The target is a CdiI immunity protein domain-containing protein from Actinomycetes: MANIDSDGQLVYLARAYFHQDYDLEAPTPIDVVHTFRDDEPPADVELLKEELRSVVASHPSEDELALLWLKEADAAYDPRDDGLTMTEWFRQMLGALSQATG

The starting design is a 91-residue minibinder: SPANRVPVPPEVVEEILREMEEGLREARALAAEIGDPDDRAYLESLLAKMEEYIEEIRELSRRDVVRPYIRLFKVKAKQLRKFVAERKAQQ

Predicted complex (target, then binder):
């Protein structure tokens, strides 16, 4: 599994947005991602998209993604509690960041 | 990544902390306007988190600590301001 960049945008998203009170940030977890897209510099949004593409392109297992998101990045939101696979969640995040308007 | 251990320059950390300390003082002044005991307990919990984030940055001024704690501080400050504004609007 690829080493996580602790100073990268994925870790920042997980720690600064998907903190233990993330449900106060927005109505849904995907809307929390929209908040990142809307509030962070466009260059950082593009860096996050690149990180997510790299993770998805490595064809990680569900266990590898769960470790990456929940343990390495330390996110408080577990998408599996909403019935998503980790792969579906990573693809949803990339999709949300790729929707510039609308 | 080598970037995960890069210290933030001390003069930048000091400016960040100065601004956060000012924000904390403003938040305390707003909270003091609210008298209801349950409301005050909630506001005190927000203030305690804001203090905690300042102290974490003081303890370890790496980029992977500073960046998230600045945002978490702002989140708690926003929650406090909204709560106080809502309570005052109901009076």
């Amino acid at each position: 599994m690829a080493n996580i960049d602790s100073d990268g945008q994925l870790v920042y998203l997980a720690r600064a947005y998907f903190h233990q009170d993330y449900d106060l940030e927005a109505p849904t977890p995907i809307d929390v991602v929209h908040t990142f897209r809307d509030d962070e510099p466009p260059a950082d949004v593009e860096l996050l998209k690149e990180e997510l593409r790299s993770v998805v392109a490595s064809h990680p297992s569900e266990d590898e993604l769960a470790l990456l998101w929940l343990k390495e990045a330390d996110a408080a939101y577990d998408p599996r509690d909403d019935g998503l696979t980790m792969t579906e969640w990573f693809r949803q995040m990339l999709g949300a960041l790729s929707q510039a308007t609308g | 990544s080598p970037a995960n251990r890069v210290p933030v320059p001390p003069e930048v950390v000091e400016e960040i902390l100065r601004e956060m300390e000012e924000g904390l003082r403003e938040a305390r002044a707003l909270a003091a306007e609210i008298g209801d005991p349950d409301d005050r307990a909630y506001l005190e919990s927000l203030l305690a988190k804001m203090e905690e984030y300042i102290e974490e940055i003081r303890e370890l001024s790496r980029r992977d600590v500073v960046r998230p704690y600045i945002r978490l501080f702002k989140v708690k400050a926003k929650q406090l301001r909204k709560f106080v504004a809502e309570r005052k609007a109901q009076q």

The target site combines nonpolar and aromatic helix residues, including Val11, Tyr12, Ala16 and Tyr17, with many acids, including Asp5, Asp7, Asp21, Glu25, Glu40 and Asp44. All structures and binding effects here are computed, not measured.

Each trial mutates the reference, the best design so far. Residues belong to the binder unless marked as the target's. The first reference is the starting design, which has no reliable placement on the target.

## Trial 1

Problem: What do p.Met50Leu in helix 2 and p.Asp64Phe and p.Pro68Leu in helix 3 do?

Solution: The variant is predicted to bind far better and becomes the reference, carrying all three mutations forward. Phe64 rests against target Asp7, Val11 and Tyr12, and Leu68 against target Tyr12, Arg15 and Ala16. Leu50 makes no lasting target contact. Adding nonpolar surface, removing an acid near target Asp7 and relieving a helix of proline may all help, but their effects cannot be separated.

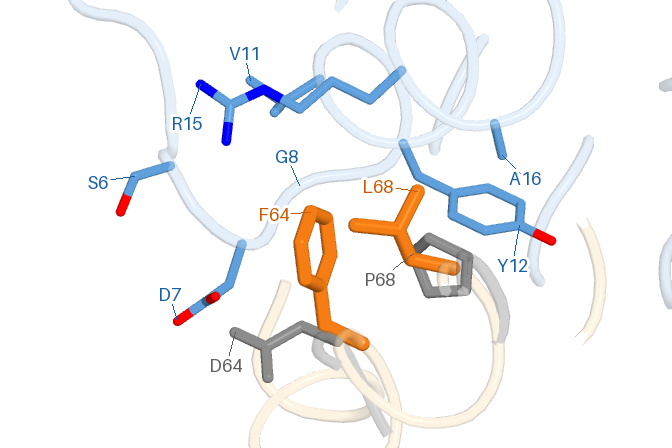
Mutations p.Asp64Phe and p.Pro68Leu near target Val11, Tyr12 and Ala16, with the old binder overlaid on the new pose (old side chains gray, new orange, target blue). These views use one predicted model apiece and draw its polar contacts as dashes; the text follows the consensus of the predictions, so the two can differ.

## Trial 2

Problem: How does the loop mutation p.Arg62Ile fare with p.Phe64Pro and p.Arg71Tyr in helix 3?

Solution: This design is predicted to bind far worse and cannot be placed reliably. In the reference, Arg62 and Arg71 form salt bridges with target Asp7 and Glu25, respectively. Both charges disappear along with the Phe64 ring, and proline may also disturb the helix.

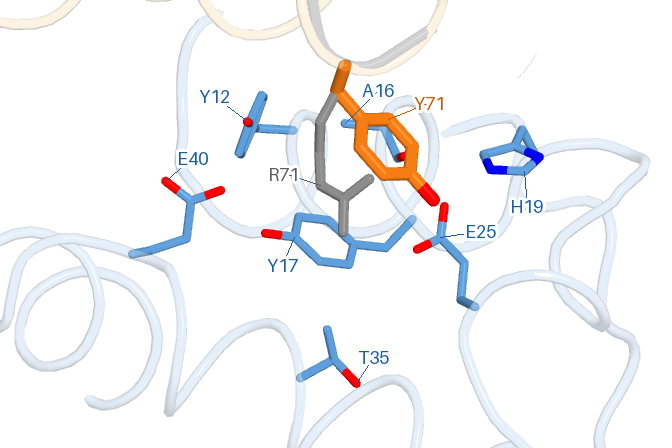
Mutation p.Arg71Tyr, overlaid on the reference pose, near target Ala16, Tyr17 and Glu25.

## Trial 3

Problem: What follows from p.Leu68Tyr and p.Arg71Glu, a helical turn apart?

Solution: Predicted binding is much worse, with no dependable pose. Glu71 would put a negative charge where arginine pairs with target Glu25, and tyrosine may be too bulky for leucine's place against the target helix.

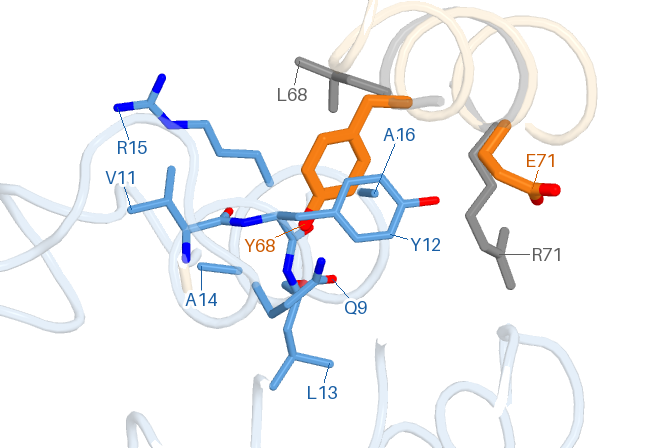
Mutations p.Leu68Tyr and p.Arg71Glu, overlaid on the reference pose, near target Tyr12, Arg15 and Ala16.

## Trial 4

Problem: What happens with p.Asn4Gln and p.Arg5Lys in the N-terminal loop, plus p.Leu72Tyr in helix 3?

Solution: The result is predicted to bind far worse. Gln4 still hydrogen-bonds to the target backbone, but Lys5, despite its charge, lacks arginine's salt bridges to target Asp5 and Asp7. Tyr72 trades packing against target His19 for a hydrogen bond to the backbone of target Arg15. Elsewhere, Leu68 loses target Tyr12, and Arg71 its hydrogen bond to target Tyr17.

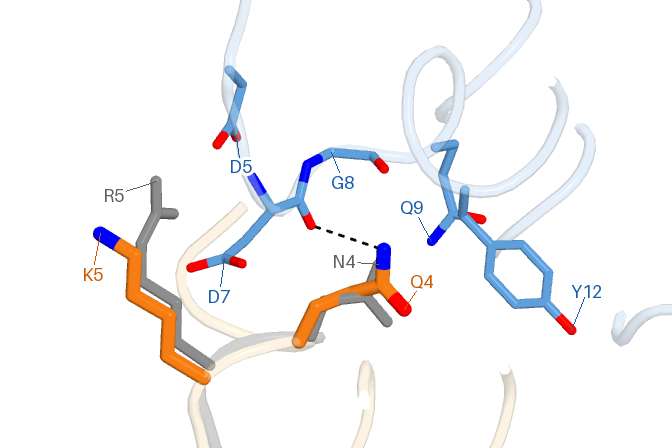
Mutations p.Asn4Gln and p.Arg5Lys beside target Asp5, Asp7 and Gly8.

## Trial 5

Problem: How does p.Ser1Ile at the N-terminus combine with p.Arg63Trp and p.Val75Ala in helix 3?

Solution: Binding is predicted to be much worse. Ile1 loses the backbone hydrogen bond to target Asp5 and only grazes target Asp44, whose salt bridge with Arg63 is gone. Ala75 still meets target His19. Arg67, Leu68 and Gln79 also lose contacts, suggesting a wider shift.

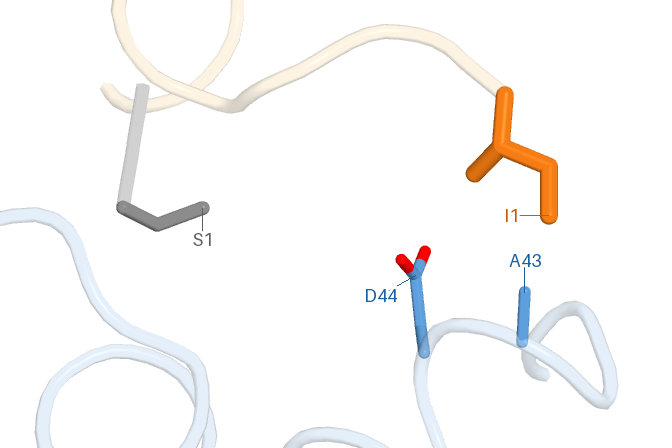
Mutation p.Ser1Ile near target Ala43 and Asp44, with the old binder overlaid on the new pose.

## Trial 6

Problem: What is the effect of p.Asn4Glu, p.Arg5Tyr and p.Arg71Asn?

Solution: The variant is predicted to bind far worse, and its placement is uncertain. Two arginines that pair with target acids vanish, while an acid replaces Asn4 beside target Asp7. A poorer charge match is a likely cause.

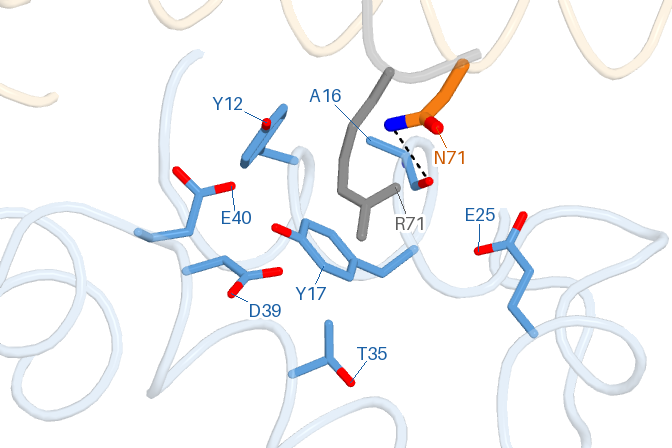
Mutation p.Arg71Asn with target Ala16, Tyr17 and Glu25.

## Trial 7

Problem: How do two smaller side chains, p.Arg5Val and p.Phe64Ser, fare?

Solution: This pair is predicted to bind worse. Val5 touches target Asp7 but cannot form salt bridges. Ser64 hydrogen-bonds to that same aspartate, which apparently does not make up for the lost charge and the lost packing against target Val11 and Tyr12. Gln79 also loses its hydrogen bond to target Asp21.

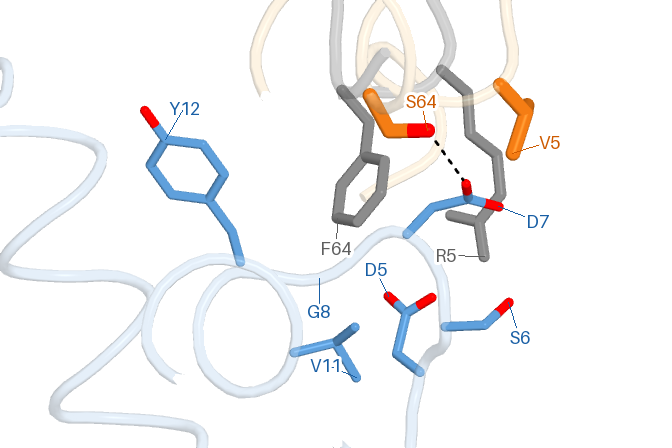
Mutations p.Phe64Ser and p.Arg5Val near target Asp5, Asp7, Val11 and Tyr12.

## Trial 8

Problem: What do p.Arg62Met and p.Phe64Tyr do near the start of helix 3?

Solution: They make predicted binding far worse. Met62 gives up the salt bridge to target Asp7. Tyr64 touches that aspartate but no longer target Val11 or Tyr12, perhaps because its hydroxyl suits the nonpolar patch poorly. Arg63, Leu68 and Gln79 lose contacts too.

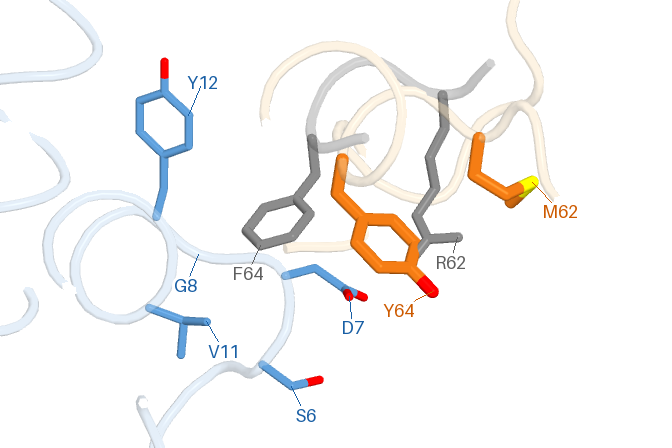
Mutations p.Phe64Tyr and p.Arg62Met beside target Asp7, Val11 and Tyr12.

## Trial 9

Problem: What if p.Phe64Tyr comes with p.Ser1Arg instead?

Solution: Again the design is predicted to bind far worse, now without a credible pose. The recurring tyrosine suggests a preference for phenylalanine, although replacing Ser1, whose backbone bonds to target Asp5, could also contribute.

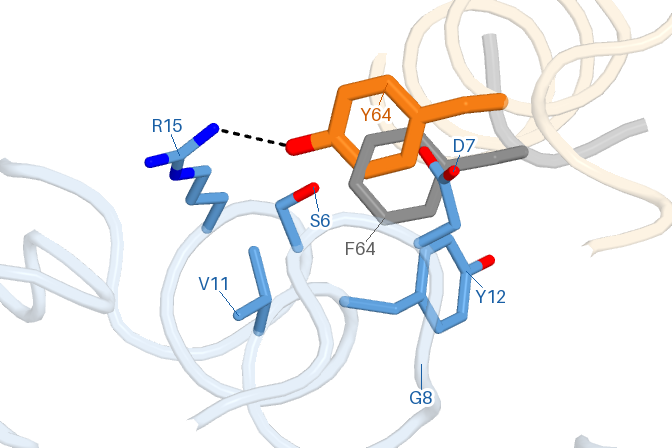
Mutation p.Phe64Tyr with target Asp7, Val11, Tyr12 and Arg15.

## Trial 10

Problem: Farther along helix 3, what comes of p.Lys78Trp and p.Gln79Glu?

Solution: Predicted binding is about the same, and the reference stays. Trp78 reaches target Leu24, whereas lysine has no stable partner. Glu79 keeps contact with target Leu24 but replaces a hydrogen bond to target Asp21 with a close approach of like charges. Gain and penalty may cancel, or both may be small.

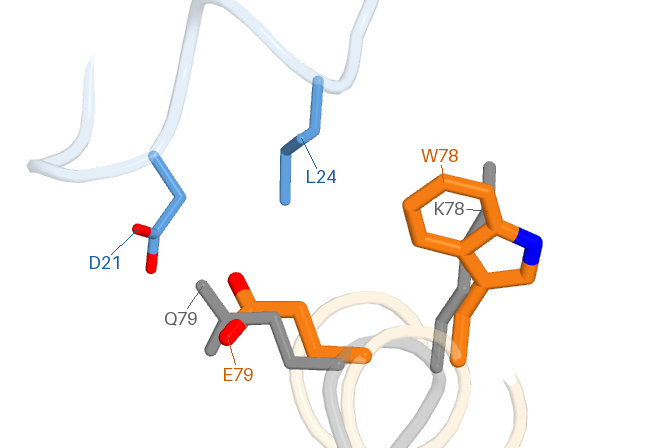
Mutations p.Gln79Glu and p.Lys78Trp beside target Asp21 and Leu24.

## Trial 11

Problem: How does the binder respond to p.Asn4Phe, p.Phe64Ser and p.Arg71Val?

Solution: It is predicted to bind much worse, with no trustworthy placement. The mutations remove Asn4's hydrogen-bonding amide, Phe64's ring and Arg71's charge, probably weakening separate parts of the interface at once.

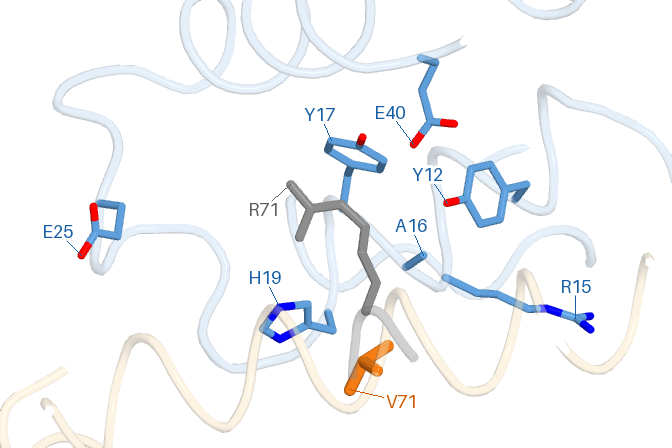
Mutation p.Arg71Val near target Ala16, Tyr17 and Glu25.

## Trial 12

Problem: What do p.Leu68Val and p.Leu72Asn do on successive turns of helix 3?

Solution: Far worse binding is predicted, and no clear pose emerges. The reference leucines cover target Tyr12, Arg15, Ala16 and His19. Valine is shorter, asparagine is polar and both favor helices less than leucine, so packing and helix stability may suffer.

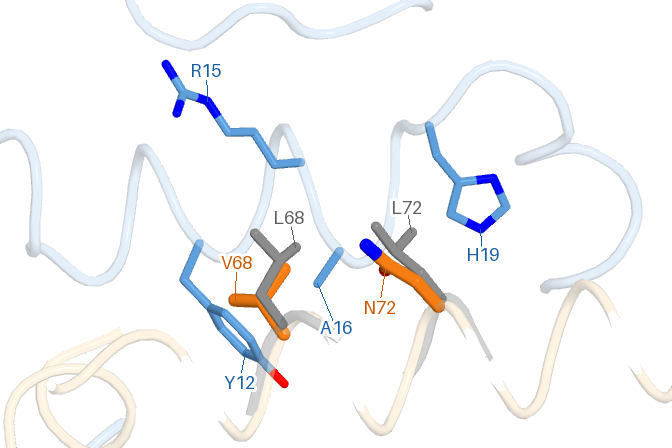
Mutations p.Leu68Val and p.Leu72Asn, overlaid on the reference pose, near target Tyr12, Ala16 and His19.

## Trial 13

Problem: What results from p.Arg5Met together with p.Arg63Asp and p.Lys76Arg in helix 3?

Solution: The design is predicted to bind worse. Arg76 preserves lysine's salt bridge to target Asp21, and Leu72 gains contact with target Ala16. However, Met5 and Asp63 forfeit the bridges to target Asp5, Asp7 and Asp44, and Gln79 loses its hydrogen bond. These losses probably outweigh the gains.

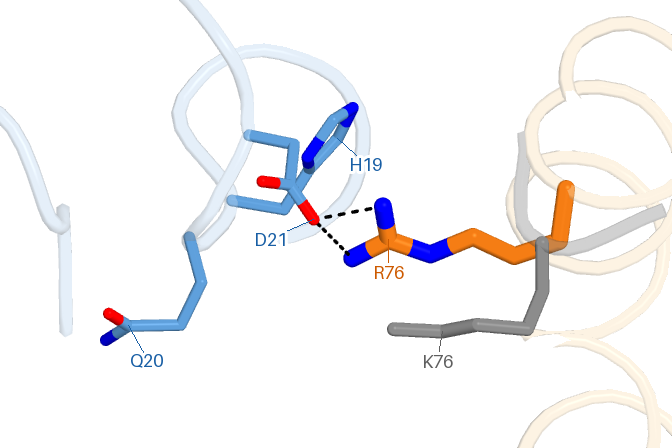
Mutation p.Lys76Arg beside target His19, Gln20 and Asp21.

## Trial 14

Problem: How do p.Arg62Asn, p.Arg71Gln and p.Gln79Val fare together?

Solution: The combination is predicted to bind far worse. Asn62 lets go of target Asp7, Gln71 keeps target Ala16 but loses target Tyr17 and Glu25, and Val79 touches target Asp21 without a hydrogen bond. Ser1 gains a backbone hydrogen bond, while Arg5 loses its bridge to target Asp5. Neutral amides seem poor substitutes for these arginines.

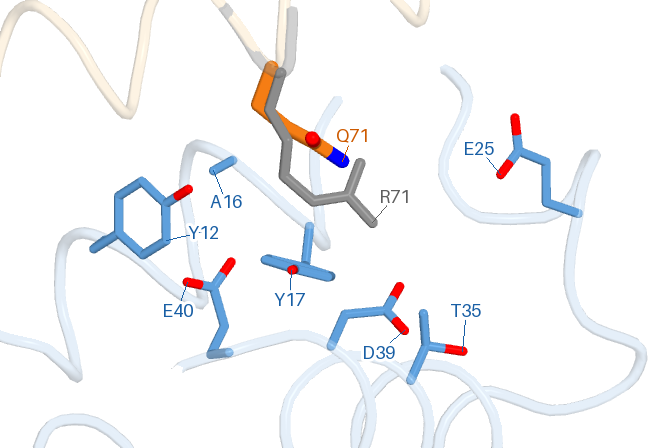
Mutation p.Arg71Gln with target Ala16, Tyr17 and Glu25.

## Trial 15

Problem: What happens with p.Leu72Asp and p.Val75Leu?

Solution: Predicted binding is much worse, and the pose is unresolved. Both original residues lie against target His19. Aspartate may be costly to bury there, and the larger leucine may crowd the contact.

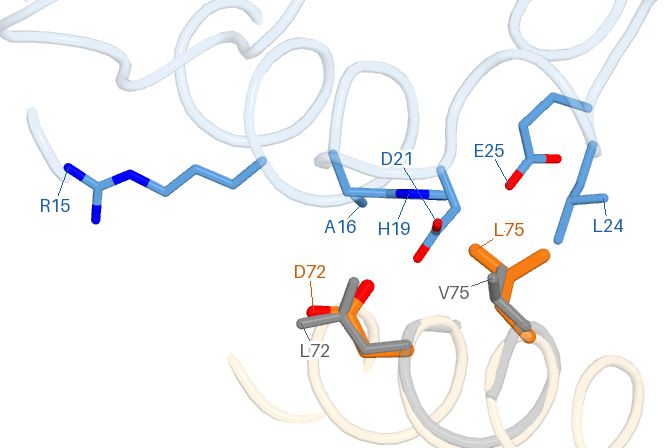
Mutations p.Leu72Asp and p.Val75Leu, overlaid on the reference pose, near target His19, Asp21 and Glu25.

## Trial 16

Problem: Within helix 3, what is the effect of p.Arg67Phe, p.Leu68Lys and p.Arg71Gln?

Solution: The variant is predicted to bind far worse and has no reliable pose. Phenylalanine cannot reproduce Arg67's hydrogen bond to target Gln9 or its salt bridges to target Glu40 and Asp44. Lys68 would bring positive charge near target Arg15, and Gln71 removes the charge facing target Glu25.

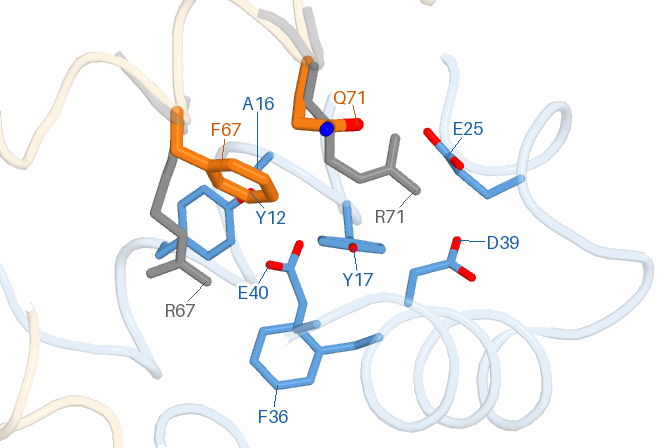
Mutations p.Arg71Gln and p.Arg67Phe, overlaid on the reference pose, near target Tyr12, Glu25 and Glu40.

## Trial 17

Problem: What do p.Ser1Thr and p.Pro7Glu do in the N-terminal loop?

Solution: This design is predicted to bind better, and both mutations enter the reference. Thr1 keeps the backbone hydrogen bond to target Asp5 and adds packing against target Leu47, plausibly through its extra methyl group. Position 7 has no persistent target contact before or after, so contacts do not explain any share it has in the gain.

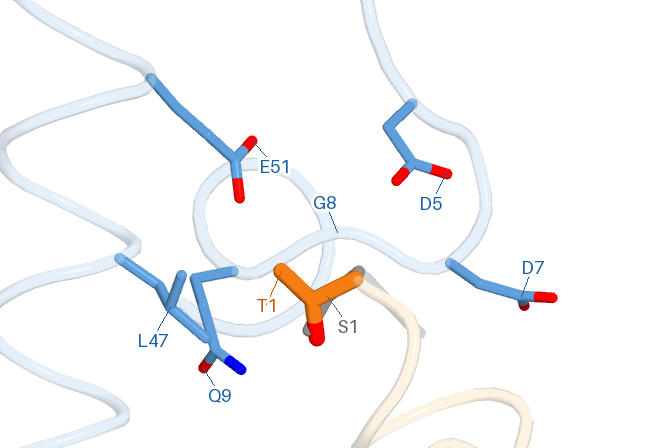
Mutation p.Ser1Thr near target Asp5, Leu47 and Glu51.

## Trial 18

Problem: How does the new reference respond to p.Phe64Ala, p.Arg71Phe and p.Val75Arg?

Solution: The variant is predicted to bind far worse and cannot be positioned with confidence. Ala64 lacks the ring that meets target Val11 and Tyr12, and Phe71 cannot pair with target Glu25. Arginine at 75, where valine only brushes target His19 and Glu25, apparently does not compensate.

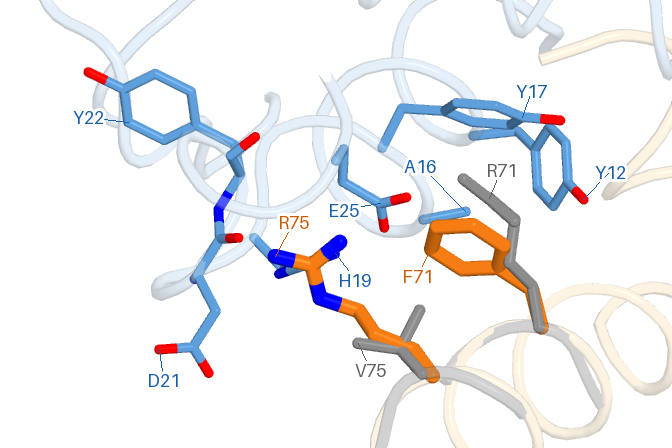
Mutations p.Arg71Phe and p.Val75Arg, overlaid on the reference pose, near target Tyr17, His19 and Glu25.

## What the predictions favor

The best design comes from trial 17 and carries p.Ser1Thr, p.Pro7Glu, p.Met50Leu, p.Asp64Phe and p.Pro68Leu. It has a confidently modelled interface and is predicted to bind far better than the start.

Its sequence is: TPANRVEVPPEVVEEILREMEEGLREARALAAEIGDPDDRAYLESLLAKLEEYIEEIRELSRRFVVRLYIRLFKVKAKQLRKFVAERKAQQ

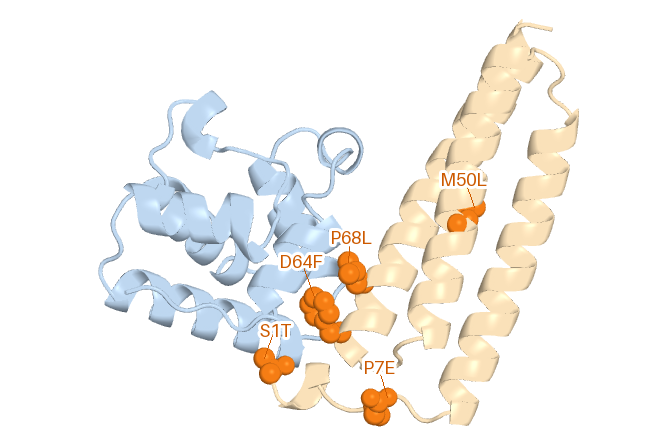
The final complex, with the target pale blue, the binder pale orange and side chains that differ from the start as orange spheres.

The predictions favor a nonpolar stripe along helix 3: Phe64 against target Val11 and Tyr12, Leu68 against target Tyr12, Arg15 and Ala16, and Leu72 against target His19. Around it, they favor positive side chains facing the target's acids. Arg5 and Arg62 meet target Asp7, Arg63 and Arg67 meet target Asp44, Arg71 meets target Glu25, and Lys76 meets target Asp21. Thr1 and Asn4 add hydrogen bonds and packing near the target's N-terminus, while positions 78 and 79 appear more tolerant.

Designs are predicted to bind worse when they remove these arginines, replace Phe64 with something smaller or more polar, or change the size or polarity of Leu68 and Leu72. Because every trial combines mutations, each single-position preference remains an inference.